The target is the DUF4248 domain-containing protein from Bacteroides.

Target sequence: MREEEMTEHPFELRSYGKRELAAKYNPRISADSAVKMLNRWIKMKPGLSEALEKTGLNPRAKCYTPAQVRLIVEALGAP

Starting binder, a nanobody numbered sequentially from its first residue: EVQLVESGGGLVQPGGSLRLSCTASGMIRSIDIMGWYRQAPGNQRELAATIRSDGTLTYADSVKGRFTISRDKNTVYLQMNSLKPEDTAVYYCHLLAELSDGRIYYYWGQGTQVTVSS

Co-folded model of the target and the binder:
């Protein structure tokens, strides 16, 4: 077949730990550094912090809900 | 299990037009989102255009009025008119789908190069 029948690795839409998701975006750095980087990207993306607040994002929670993951991935692209 | 076949890219002069297409196949129960992201060298990926299953269209501000997205079943089309050098990028077909196993995934194509240059 001459045209490419390829997909990149799929990304499952589900709940993720904050460290788990961050490590997927930055797999070659420490989990602590990855979380800081992901938080920075979220703050930098116009409208994303506000959208996450509307979902009831708890800054002390260890996980993102599927709805929050959807917002992040739609804004930043999949890891 | 899911395959994306992308076509329609290439080299075009400023002011020209291209039409991208992407067809999804595999064990797909339903597709919620289809469209494209794009990435120029040195830049972050950005949404270019998407169409949701409820008919909602989303365009990046930089392409509104020039790009038109449409969908026919599992094929999505992006008509790109009045192309500018800043539209030069790799365009990645994008999919949010529920598979037959009930799990929900994002998929990305391999990308197609669009180059707008005199």
């Amino acid at each position: 077949m001459r045209e490419e029948e390829m997909t990149e690795h799929p990304f499952e839409l589900r709940s993720y730990g904050k460290r788990e998701l961050a490590a997927k975006y930055n797999p070659r750095i420490s989990a602590d550094s990855a979380v800081k980087m992901l938080n920075r990207w979220i703050k930098m993306k116009p409208g994303l912090s506000e959208a996450l607040e509307k979902t009831g994002l708890n800054p002390r929670a260890k996980c993102y809900t599927p709805a929050q993951v959807r917002l992040i991935v739609e804004a930043l692209g999949a890891p | 299990e899911v395959q994306l076949v992308e076509s329609g890219g290439g080299l075009v002069q400023p002011g020209g037009s291209l039409r991208l297409s992407c067809t999804a196949s595999g064990m797909i129960r339903s597709i919620d989102i289809m469209g494209w992201y794009r990435q120029a060298p040195g830049n972050q990926r950005e949404l270019a255009a998407t169409i949701r299953s409820d008919g909602t269209l989303t365009y990046a501000d930089s392409v509104k009025g020039r790009f038109t997205i449409s969908r026919d079943k599992n094929t999505v089309y992006l008509q790109m008119n009045s192309l500018k050098p800043e539209d030069t990028a790799v365009y990645y077909c994008h999919l949010l789908a529920e598979l037959s196993d009930g799990r929900i995934y994002y998929y990305w194509g391999q990308g197609t190069q669009v180059t707008v240059s005199s």

The complexes below are computed models, and every verdict on binding was drawn from those models and their interface scores, not from an experiment.

## Step 1

Three neighbours in CDR3, the nanobody's third binding loop, were mutated in the starting design: tyrosine 105 to arginine, tyrosine 106 to phenylalanine and tyrosine 107 to arginine. The variant ranked far lower, so the starting design remained the running best. Before the change, Tyr105 lay against the target's Pro10 and Glu12, and Tyr107 against Pro10. Tyr106 reached further, touching Phe11, Leu13, Val73 and Glu74, with a hydrogen bond to Glu74 and backbone pairing with Phe11. Afterwards the binder could not be placed reliably, so no new contacts can be read. One likely factor is that arginine's charge suits a nonpolar proline poorly, but the three changes were not separated.

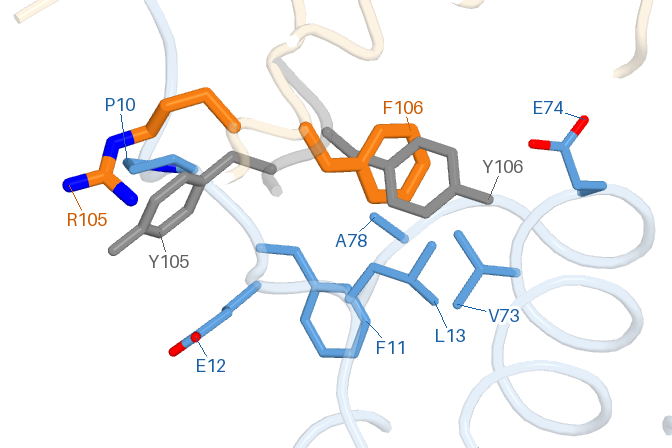
Tyrosine 105 to arginine and tyrosine 106 to phenylalanine, laid onto the earlier design's pose near target residues Pro10 to Leu13, Val73, Glu74 and Ala78; old side chains are gray, new ones orange and the target's residues blue. Only one of the repeated predictions is pictured each time, with dashes for its possible hydrogen bonds; the discussion ignores those that don't recur across predictions.

## Step 2

Here the CDR3 mutations were isoleucine 104 to leucine, tyrosine 105 to leucine and tyrosine 107 to phenylalanine. Predicted binding was stronger, and all three were carried forward in a new running best. Leu104 kept its predecessor's backbone pairing and side-chain contact with the target's Leu13. Leu105 still covered Pro10 and Glu12, while Phe107 touched Glu8 as well as Pro10. Elsewhere, the binder's Ile33 gained contact with Glu74, and Tyr37 and His94 with Gly77. The salt bridge between the binder's Arg103 and Glu12 was lost, as were contacts at Thr7 and Glu8 made by Leu4 and Trp108. Greasy side chains probably suit the nonpolar parts of this loop, though the gain belongs to the set.

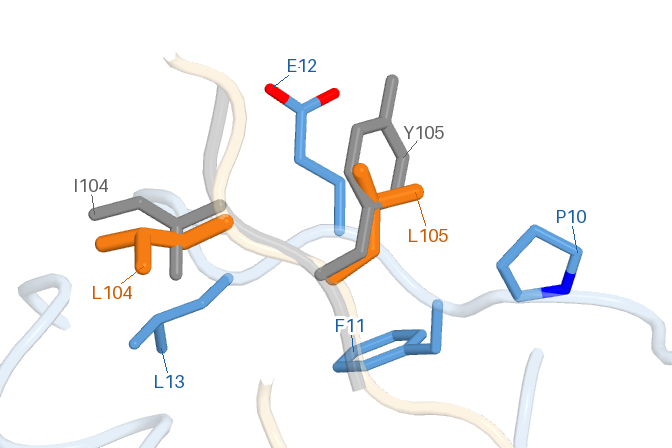
Isoleucine 104 to leucine and tyrosine 105 to leucine, beside the target's Pro10, Phe11, Glu12 and Leu13.

## Step 3

Larger aromatic rings came next in CDR3: leucine 96 to phenylalanine, tyrosine 106 to tryptophan and phenylalanine 107 to tryptophan. Predicted affinity decreased sharply, and the running best stood. In it, Leu96 touched the target's Leu13, Phe107 met Glu8 and Pro10, and Tyr106 spanned Phe11, Leu13, Val73, Glu74 and Ala78. The new model gave no dependable arrangement to compare. Added bulk at three places may have been too much for the existing fit, but which residue mattered most is unknown.

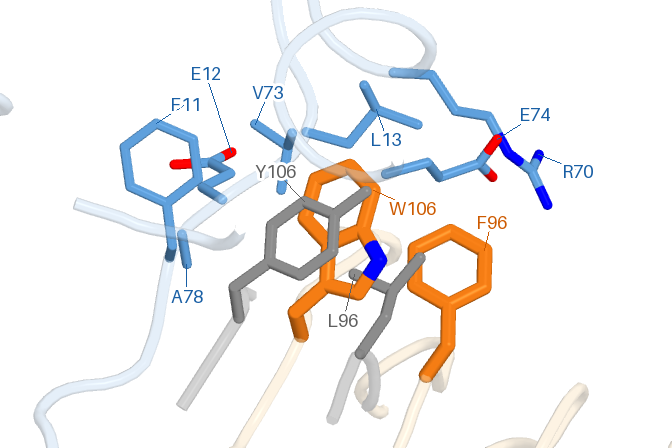
Leucine 96 to phenylalanine and tyrosine 106 to tryptophan, with target residues including Phe11, Leu13, Val73, Glu74 and Ala78.

## Step 4

This set, also in CDR3, combined arginine 103 to lysine, leucine 104 to valine and tyrosine 106 to glutamine. It ranked far below the running best and was dropped. Arg103 had only grazed the target's Glu12, and lysine keeps its positive charge. Leu104 had paired with Leu13 and touched its side chain, while Tyr106 had joined the Phe11 loop to the helix bearing Val73 and Glu74. None of these contacts could be traced in the variant, whose predicted position was unreliable. Glutamine has no aromatic ring to offer the nonpolar residues around position 106, a plausible but unisolated cause.

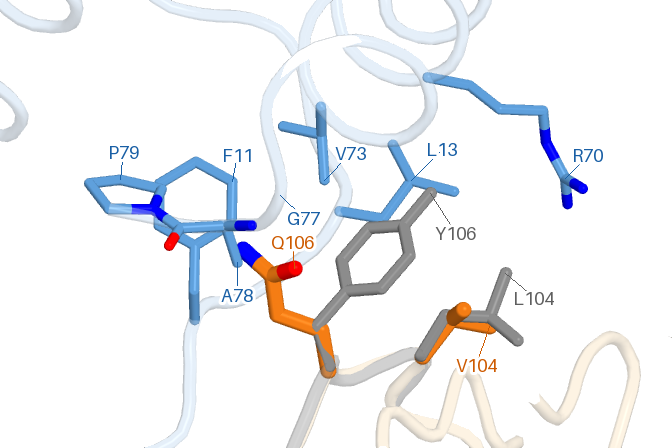
Leucine 104 to valine and tyrosine 106 to glutamine, laid onto the earlier design's pose by target residues including Phe11, Leu13, Val73 and Ala78.

## Step 5

Isoleucine 33 to asparagine, in CDR1, was joined by histidine 94 to asparagine and phenylalanine 107 to leucine in CDR3. Predicted binding was much weaker, leaving the running best unchanged. Ile33 had rested on the target's Glu74. His94 had touched Gly77 and Ala78, its side chain hydrogen-bonding to the backbone of Ala78, and Phe107 had covered Glu8 and Pro10. With no trustworthy model of the variant, the fate of each contact is unclear. Two shorter polar side chains and the loss of a ring may together have weakened the fit.

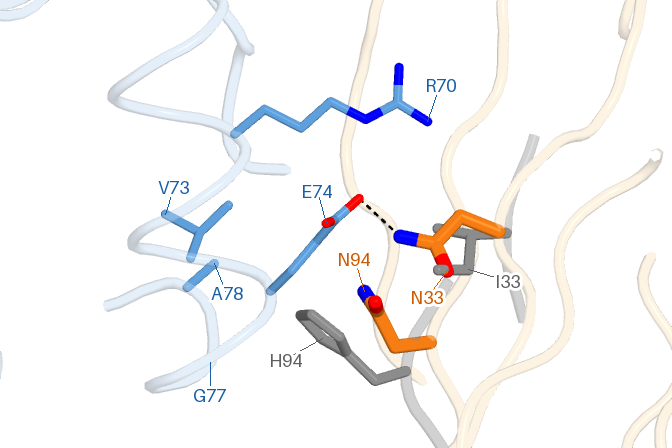
Isoleucine 33 to asparagine and histidine 94 to asparagine, near the target's Arg70, Val73, Glu74, Gly77 and Ala78.

## Step 6

The mutations were arginine 52 to valine in CDR2, and leucine 104 to isoleucine and tyrosine 106 to arginine in CDR3. The result ranked far lower, and the running best was kept. Arg52 had sat near the target's Arg70, a pairing of like charges, so valine removed a possible repulsion. Leu104 had contacted Leu13, and Tyr106 had touched a mostly nonpolar group that included Phe11, Leu13 and Val73. The variant's interface was not resolved with confidence. Putting a charged arginine among those nonpolar residues may have outweighed any relief at position 52.

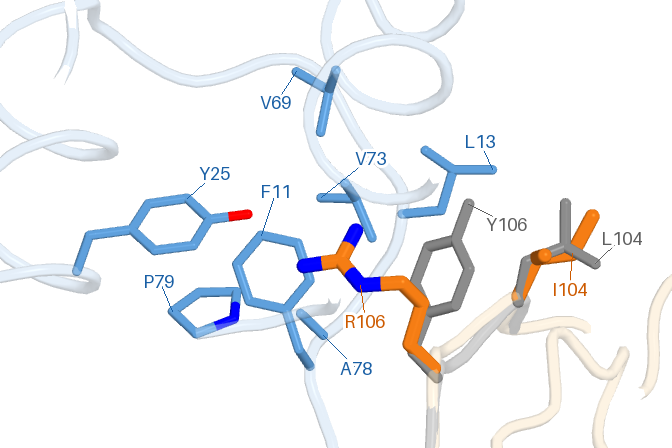
Leucine 104 to isoleucine and tyrosine 106 to arginine, laid onto the earlier design's pose near target residues including Phe11, Leu13, Val73 and Ala78.

## Step 7

Aspartate 32 to isoleucine in CDR1 was tried with leucine 104 to isoleucine and tyrosine 106 to phenylalanine in CDR3. Predicted affinity fell steeply, so none of the three was retained. Asp32 had formed a salt bridge with the target's Arg70, although it also lay near the like-charged Glu74. Leu104 had held Leu13, and Tyr106 had hydrogen-bonded to Glu74. The new pose was too uncertain to show what replaced these. Isoleucine cannot form a salt bridge, and phenylalanine lacks tyrosine's hydroxyl, so lost polar contacts are a reasonable suspicion.

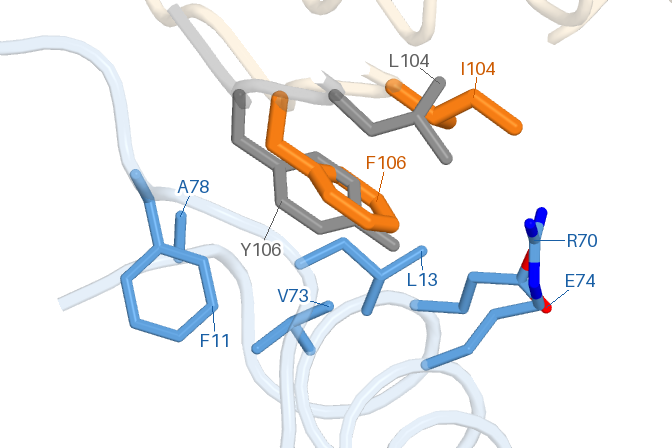
Leucine 104 to isoleucine and tyrosine 106 to phenylalanine, with the target's Phe11, Leu13, Arg70, Val73, Glu74 and Ala78.

## Step 8

Two adjacent CDR3 residues were mutated: leucine 104 to valine and leucine 105 to tyrosine. The pair ranked far below the running best, which stayed in place. This time the interface was modelled clearly. Val104 preserved both the backbone pairing and the side-chain contact with the target's Leu13. Tyr105 kept Glu12 but exchanged Pro10 for Phe11, and the binder's Arg103 regained its salt bridge with Glu12. Against that, Ile33 lost Glu74, and Tyr37 lost Gly77 and its side-chain hydrogen bond to the backbone of Glu74. The larger tyrosine may have shifted the binder away from that helix.

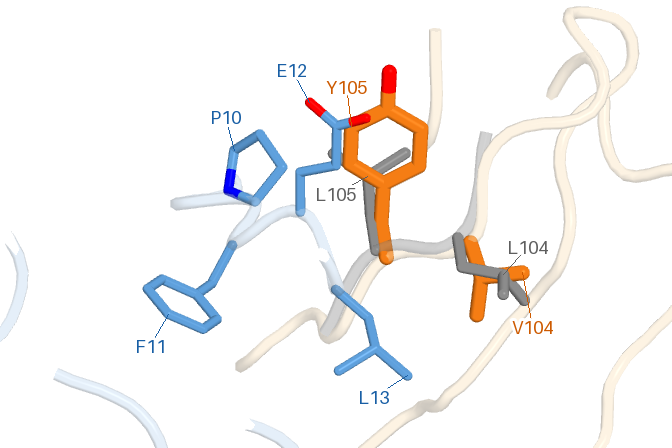
Leucine 104 to valine and leucine 105 to tyrosine, drawn with the target's Pro10, Phe11, Glu12 and Leu13.

## Step 9

Aspartate 32 to valine in CDR1 was paired with leucine 105 to tryptophan in CDR3. Predicted binding weakened greatly, and the running best carried on. Asp32's salt bridge with the target's Arg70 disappeared, and Val32 made no lasting contact. Trp105 held Pro10 and Glu12 and added Phe11, while the binder's Arg103 again bridged to Glu12. Yet Ile33 lost Glu74, and Tyr37 and His94 both lost Gly77. The uncharged valine could not replace the aspartate's attraction to Arg70, which may explain part of the drop; tryptophan's share cannot be separated.

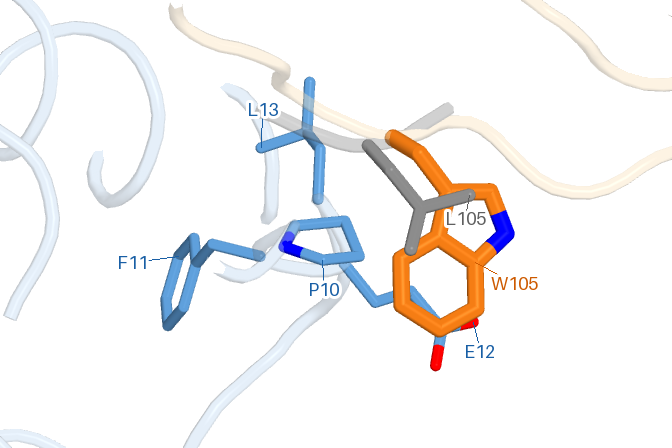
Leucine 105 to tryptophan beside the target's Pro10, Phe11, Glu12 and Leu13.

## Step 10

Aspartate 32 to tyrosine in CDR1 and tyrosine 106 to phenylalanine in CDR3 formed the next pair. The variant ranked far lower and was not adopted. Asp32 had offered a negative charge to the target's Arg70. Tyr106 had combined broad contact across Phe11, Leu13, Val73 and Ala78 with a hydrogen bond to Glu74. No credible pose emerged for the pair. Phenylalanine keeps the ring but not the hydroxyl, so the polar part of Tyr106's role may matter, although the simultaneous loss of Asp32's charge leaves this open.

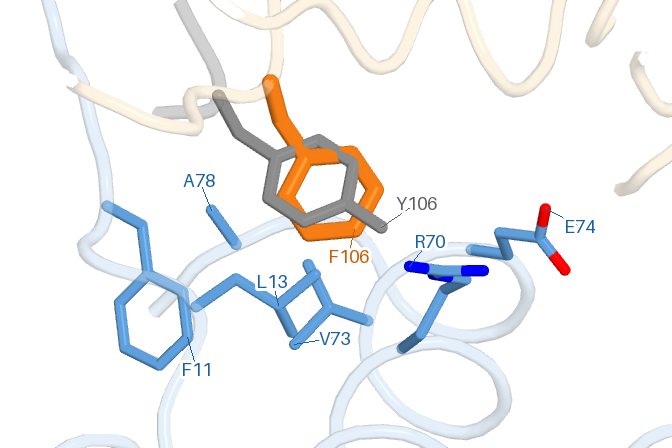
Tyrosine 106 to phenylalanine near the target's Phe11, Leu13, Arg70, Val73, Glu74 and Ala78.

## Step 11

Isoleucine 33 to leucine in CDR1 was combined with phenylalanine 107 to tyrosine in CDR3. Predicted affinity was essentially unchanged, and the running best was left as it was. Leu33 still rested on the target's Glu74. Tyr107 kept Pro10 but lost Glu8, and the binder's His94 lost its contact with Gly77. These are conservative swaps: leucine matches isoleucine in size and greasiness, while tyrosine retains phenylalanine's ring. That similarity probably accounts for the level result.

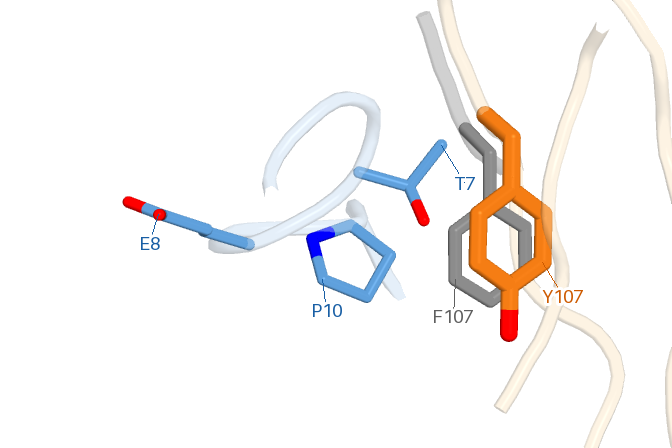
Phenylalanine 107 to tyrosine beside the target's Thr7, Glu8 and Pro10.

## Step 12

Both mutations were in CDR3: leucine 104 to isoleucine and phenylalanine 107 to tyrosine. The pair ranked lower, by a plain rather than a large margin, and the running best held. Ile104 kept the backbone pairing and side-chain contact with the target's Leu13. Tyr107 still met Pro10 but not Glu8, just as in the previous step, where the ranking had stayed level. The change in shape at position 104 may therefore have contributed, but the listed contacts do not show how.

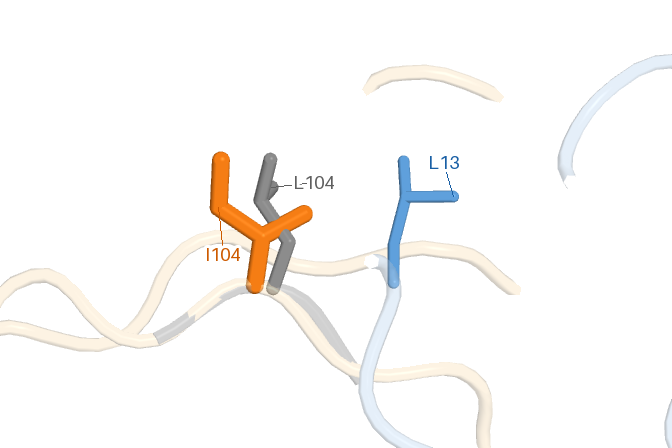
Leucine 104 to isoleucine against the target's Leu13.

## Step 13

Aspartate 32 to asparagine and isoleucine 33 to valine, both in CDR1, accompanied leucine 105 to aspartate in CDR3. Predicted binding was far weaker, and the running best was unaffected. Asp32 had bridged to the target's Arg70, Ile33 had touched Glu74, and Leu105 had covered Pro10 and Glu12. The modelled complex was too uncertain to follow any of them. Asp105 would bring a negative charge close to Glu12, itself negative, so repulsion is a fair inference, if not a proven one.

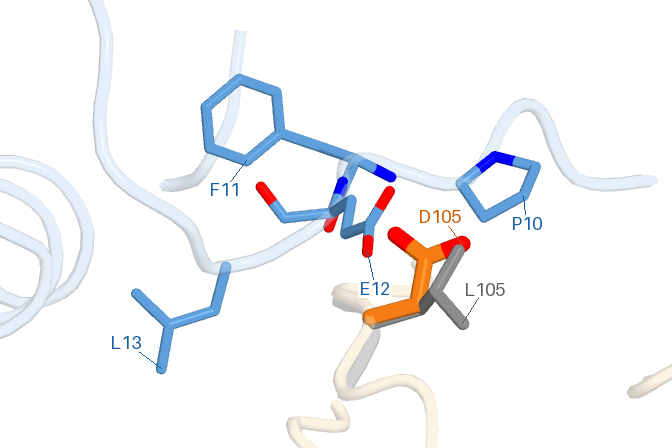
Leucine 105 to aspartate, laid onto the earlier design's pose by the target's Pro10, Phe11, Glu12 and Leu13.

## Step 14

In CDR3, tyrosine 106 to threonine was tested with phenylalanine 107 to tyrosine. The double variant ranked far lower, and neither mutation was kept. Tyr106 had linked the target's Phe11 loop to its Val73 and Glu74 helix, while Phe107 had touched Glu8 and Pro10. The binder's new placement was not dependable. Since tyrosine 107 had appeared in a variant that held level, suspicion falls on threonine 106, which is much smaller and has no ring. The pairing still prevents a firm verdict.

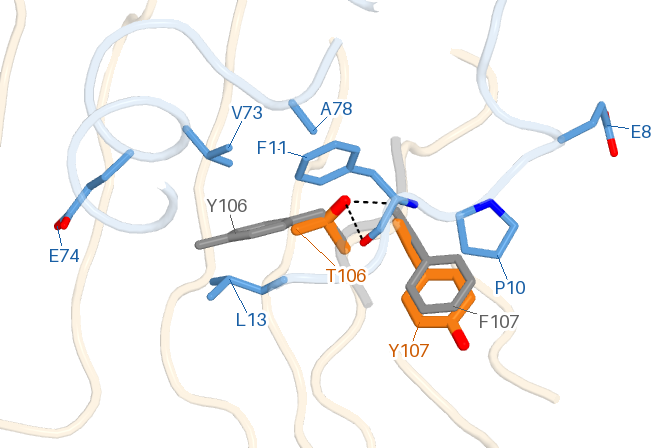
Tyrosine 106 to threonine and phenylalanine 107 to tyrosine, near target residues including Glu8, Pro10, Phe11, Val73 and Glu74.

## Step 15

The CDR3 mutations here were leucine 105 to isoleucine and tyrosine 106 to arginine. A large fall in predicted affinity followed, and the running best remained. Leu105 had lain against the target's Pro10 and Glu12, a role isoleucine might be expected to share. Tyr106 had contacted Phe11, Leu13, Val73 and Ala78 and hydrogen-bonded to Glu74. No reliable interface was available for comparison. Arginine's charge could attract Glu74, but it is probably a poor match for the nonpolar residues nearby.

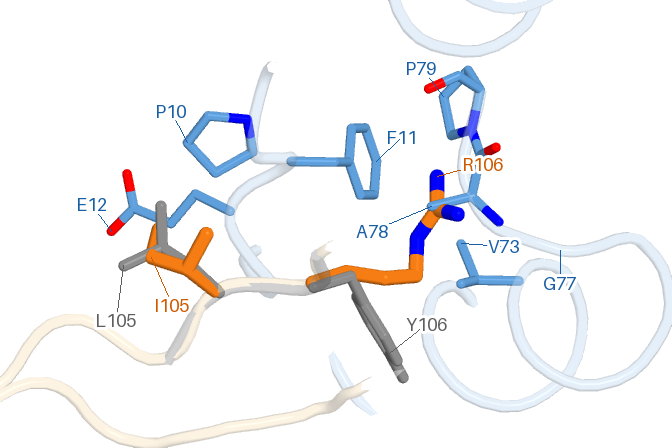
Leucine 105 to isoleucine and tyrosine 106 to arginine, laid onto the earlier design's pose near target residues including Pro10, Phe11, Glu12, Val73 and Ala78.

## Step 16

Aspartate 32 to glutamine and isoleucine 33 to asparagine in CDR1 were joined by tyrosine 106 to lysine in CDR3. This set ranked far below the running best and was set aside. It altered the salt bridge from Asp32 to the target's Arg70, Ile33's contact with Glu74, and Tyr106's broad contact with both the loop and the helix. Once more, the model did not settle on a believable pose. Lysine brings a positive charge but no ring, a probable handicap beside Phe11 and Val73, though all three changes may have contributed.

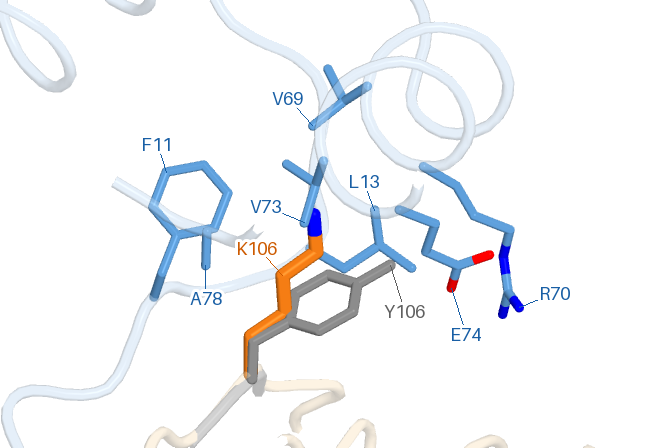
Tyrosine 106 to lysine, laid onto the earlier design's pose by target residues including Phe11, Leu13, Val73, Glu74 and Ala78.

## Step 17

Leucine 96 to alanine and leucine 104 to valine were introduced together in CDR3. The variant ranked higher, and both mutations entered the running best. Leu96 had touched the target's Leu13; the much smaller Ala96 gave that up and only skimmed Glu74. Val104 kept its backbone pairing and side-chain contact with Leu13. Less bulk around Leu13 may have allowed a better fit, but the contacts alone do not explain the gain, and the two effects were not separated.

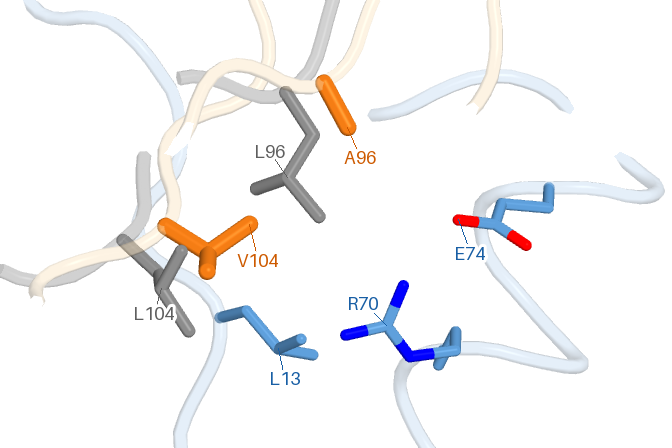
Leucine 96 to alanine and leucine 104 to valine, shown with the target's Leu13, Arg70 and Glu74.

## The final design and what this target wants

The design from step 17 was the overall best, ranking far above the starting nanobody, with moderate confidence in its predicted interface.

Final binder sequence: EVQLVESGGGLVQPGGSLRLSCTASGMIRSIDIMGWYRQAPGNQRELAATIRSDGTLTYADSVKGRFTISRDKNTVYLQMNSLKPEDTAVYYCHLAAELSDGRVLYFWGQGTQVTVSS

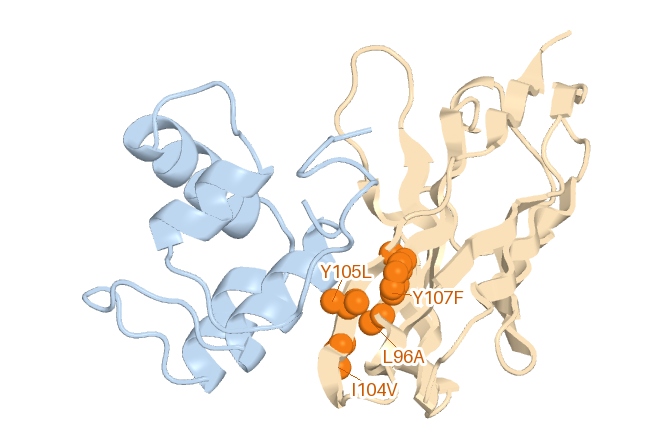
The whole final complex, with the target in pale blue, the binder in pale orange and the side chains that differ from the start as orange spheres.

The predictions favor a binder that grips two neighbouring parts of the target: the loop from Pro10 to Leu13, and the helix end and tail from Val73 to Ala78. Tyr106 touches both. Every replacement tried there, whether aromatic, polar or charged, came with a large fall, always alongside other mutations. Keeping tyrosine, with both its ring and its hydroxyl, is the cautious choice.

Around it, the loop favors uncharged, mostly greasy side chains. At position 104, valine, leucine and isoleucine can all hold Leu13, and valine belongs to the best design. Position 105 is best served by leucine; arginine, aspartate and larger aromatics appeared only in lower-ranked designs. Position 107 suits phenylalanine, with tyrosine a near equal in one pairing. At position 96, small alanine was part of the final gain, while bulky phenylalanine was in a set that fell far.

Facing the helix, position 33 accepts isoleucine or leucine, whereas asparagine appeared only in poor sets. Tyr37, Arg45, His94 and Trp108 are worth preserving, as their side chains hydrogen-bond to the target's backbone at Glu74 or Ala78. Asp32 also merits caution: every set replacing it fell far, although its salt bridge with Arg70 is not among the final design's contacts. There, Arg52 bridges to Glu74 instead.

What to avoid, on these predictions, is charge against Pro10 or in Tyr106's place, and extra bulk near Leu13. Nor should one salt bridge be chased for its own sake: the link from Arg103 to Glu12 returned in two variants that ranked far lower, and the final design does without it.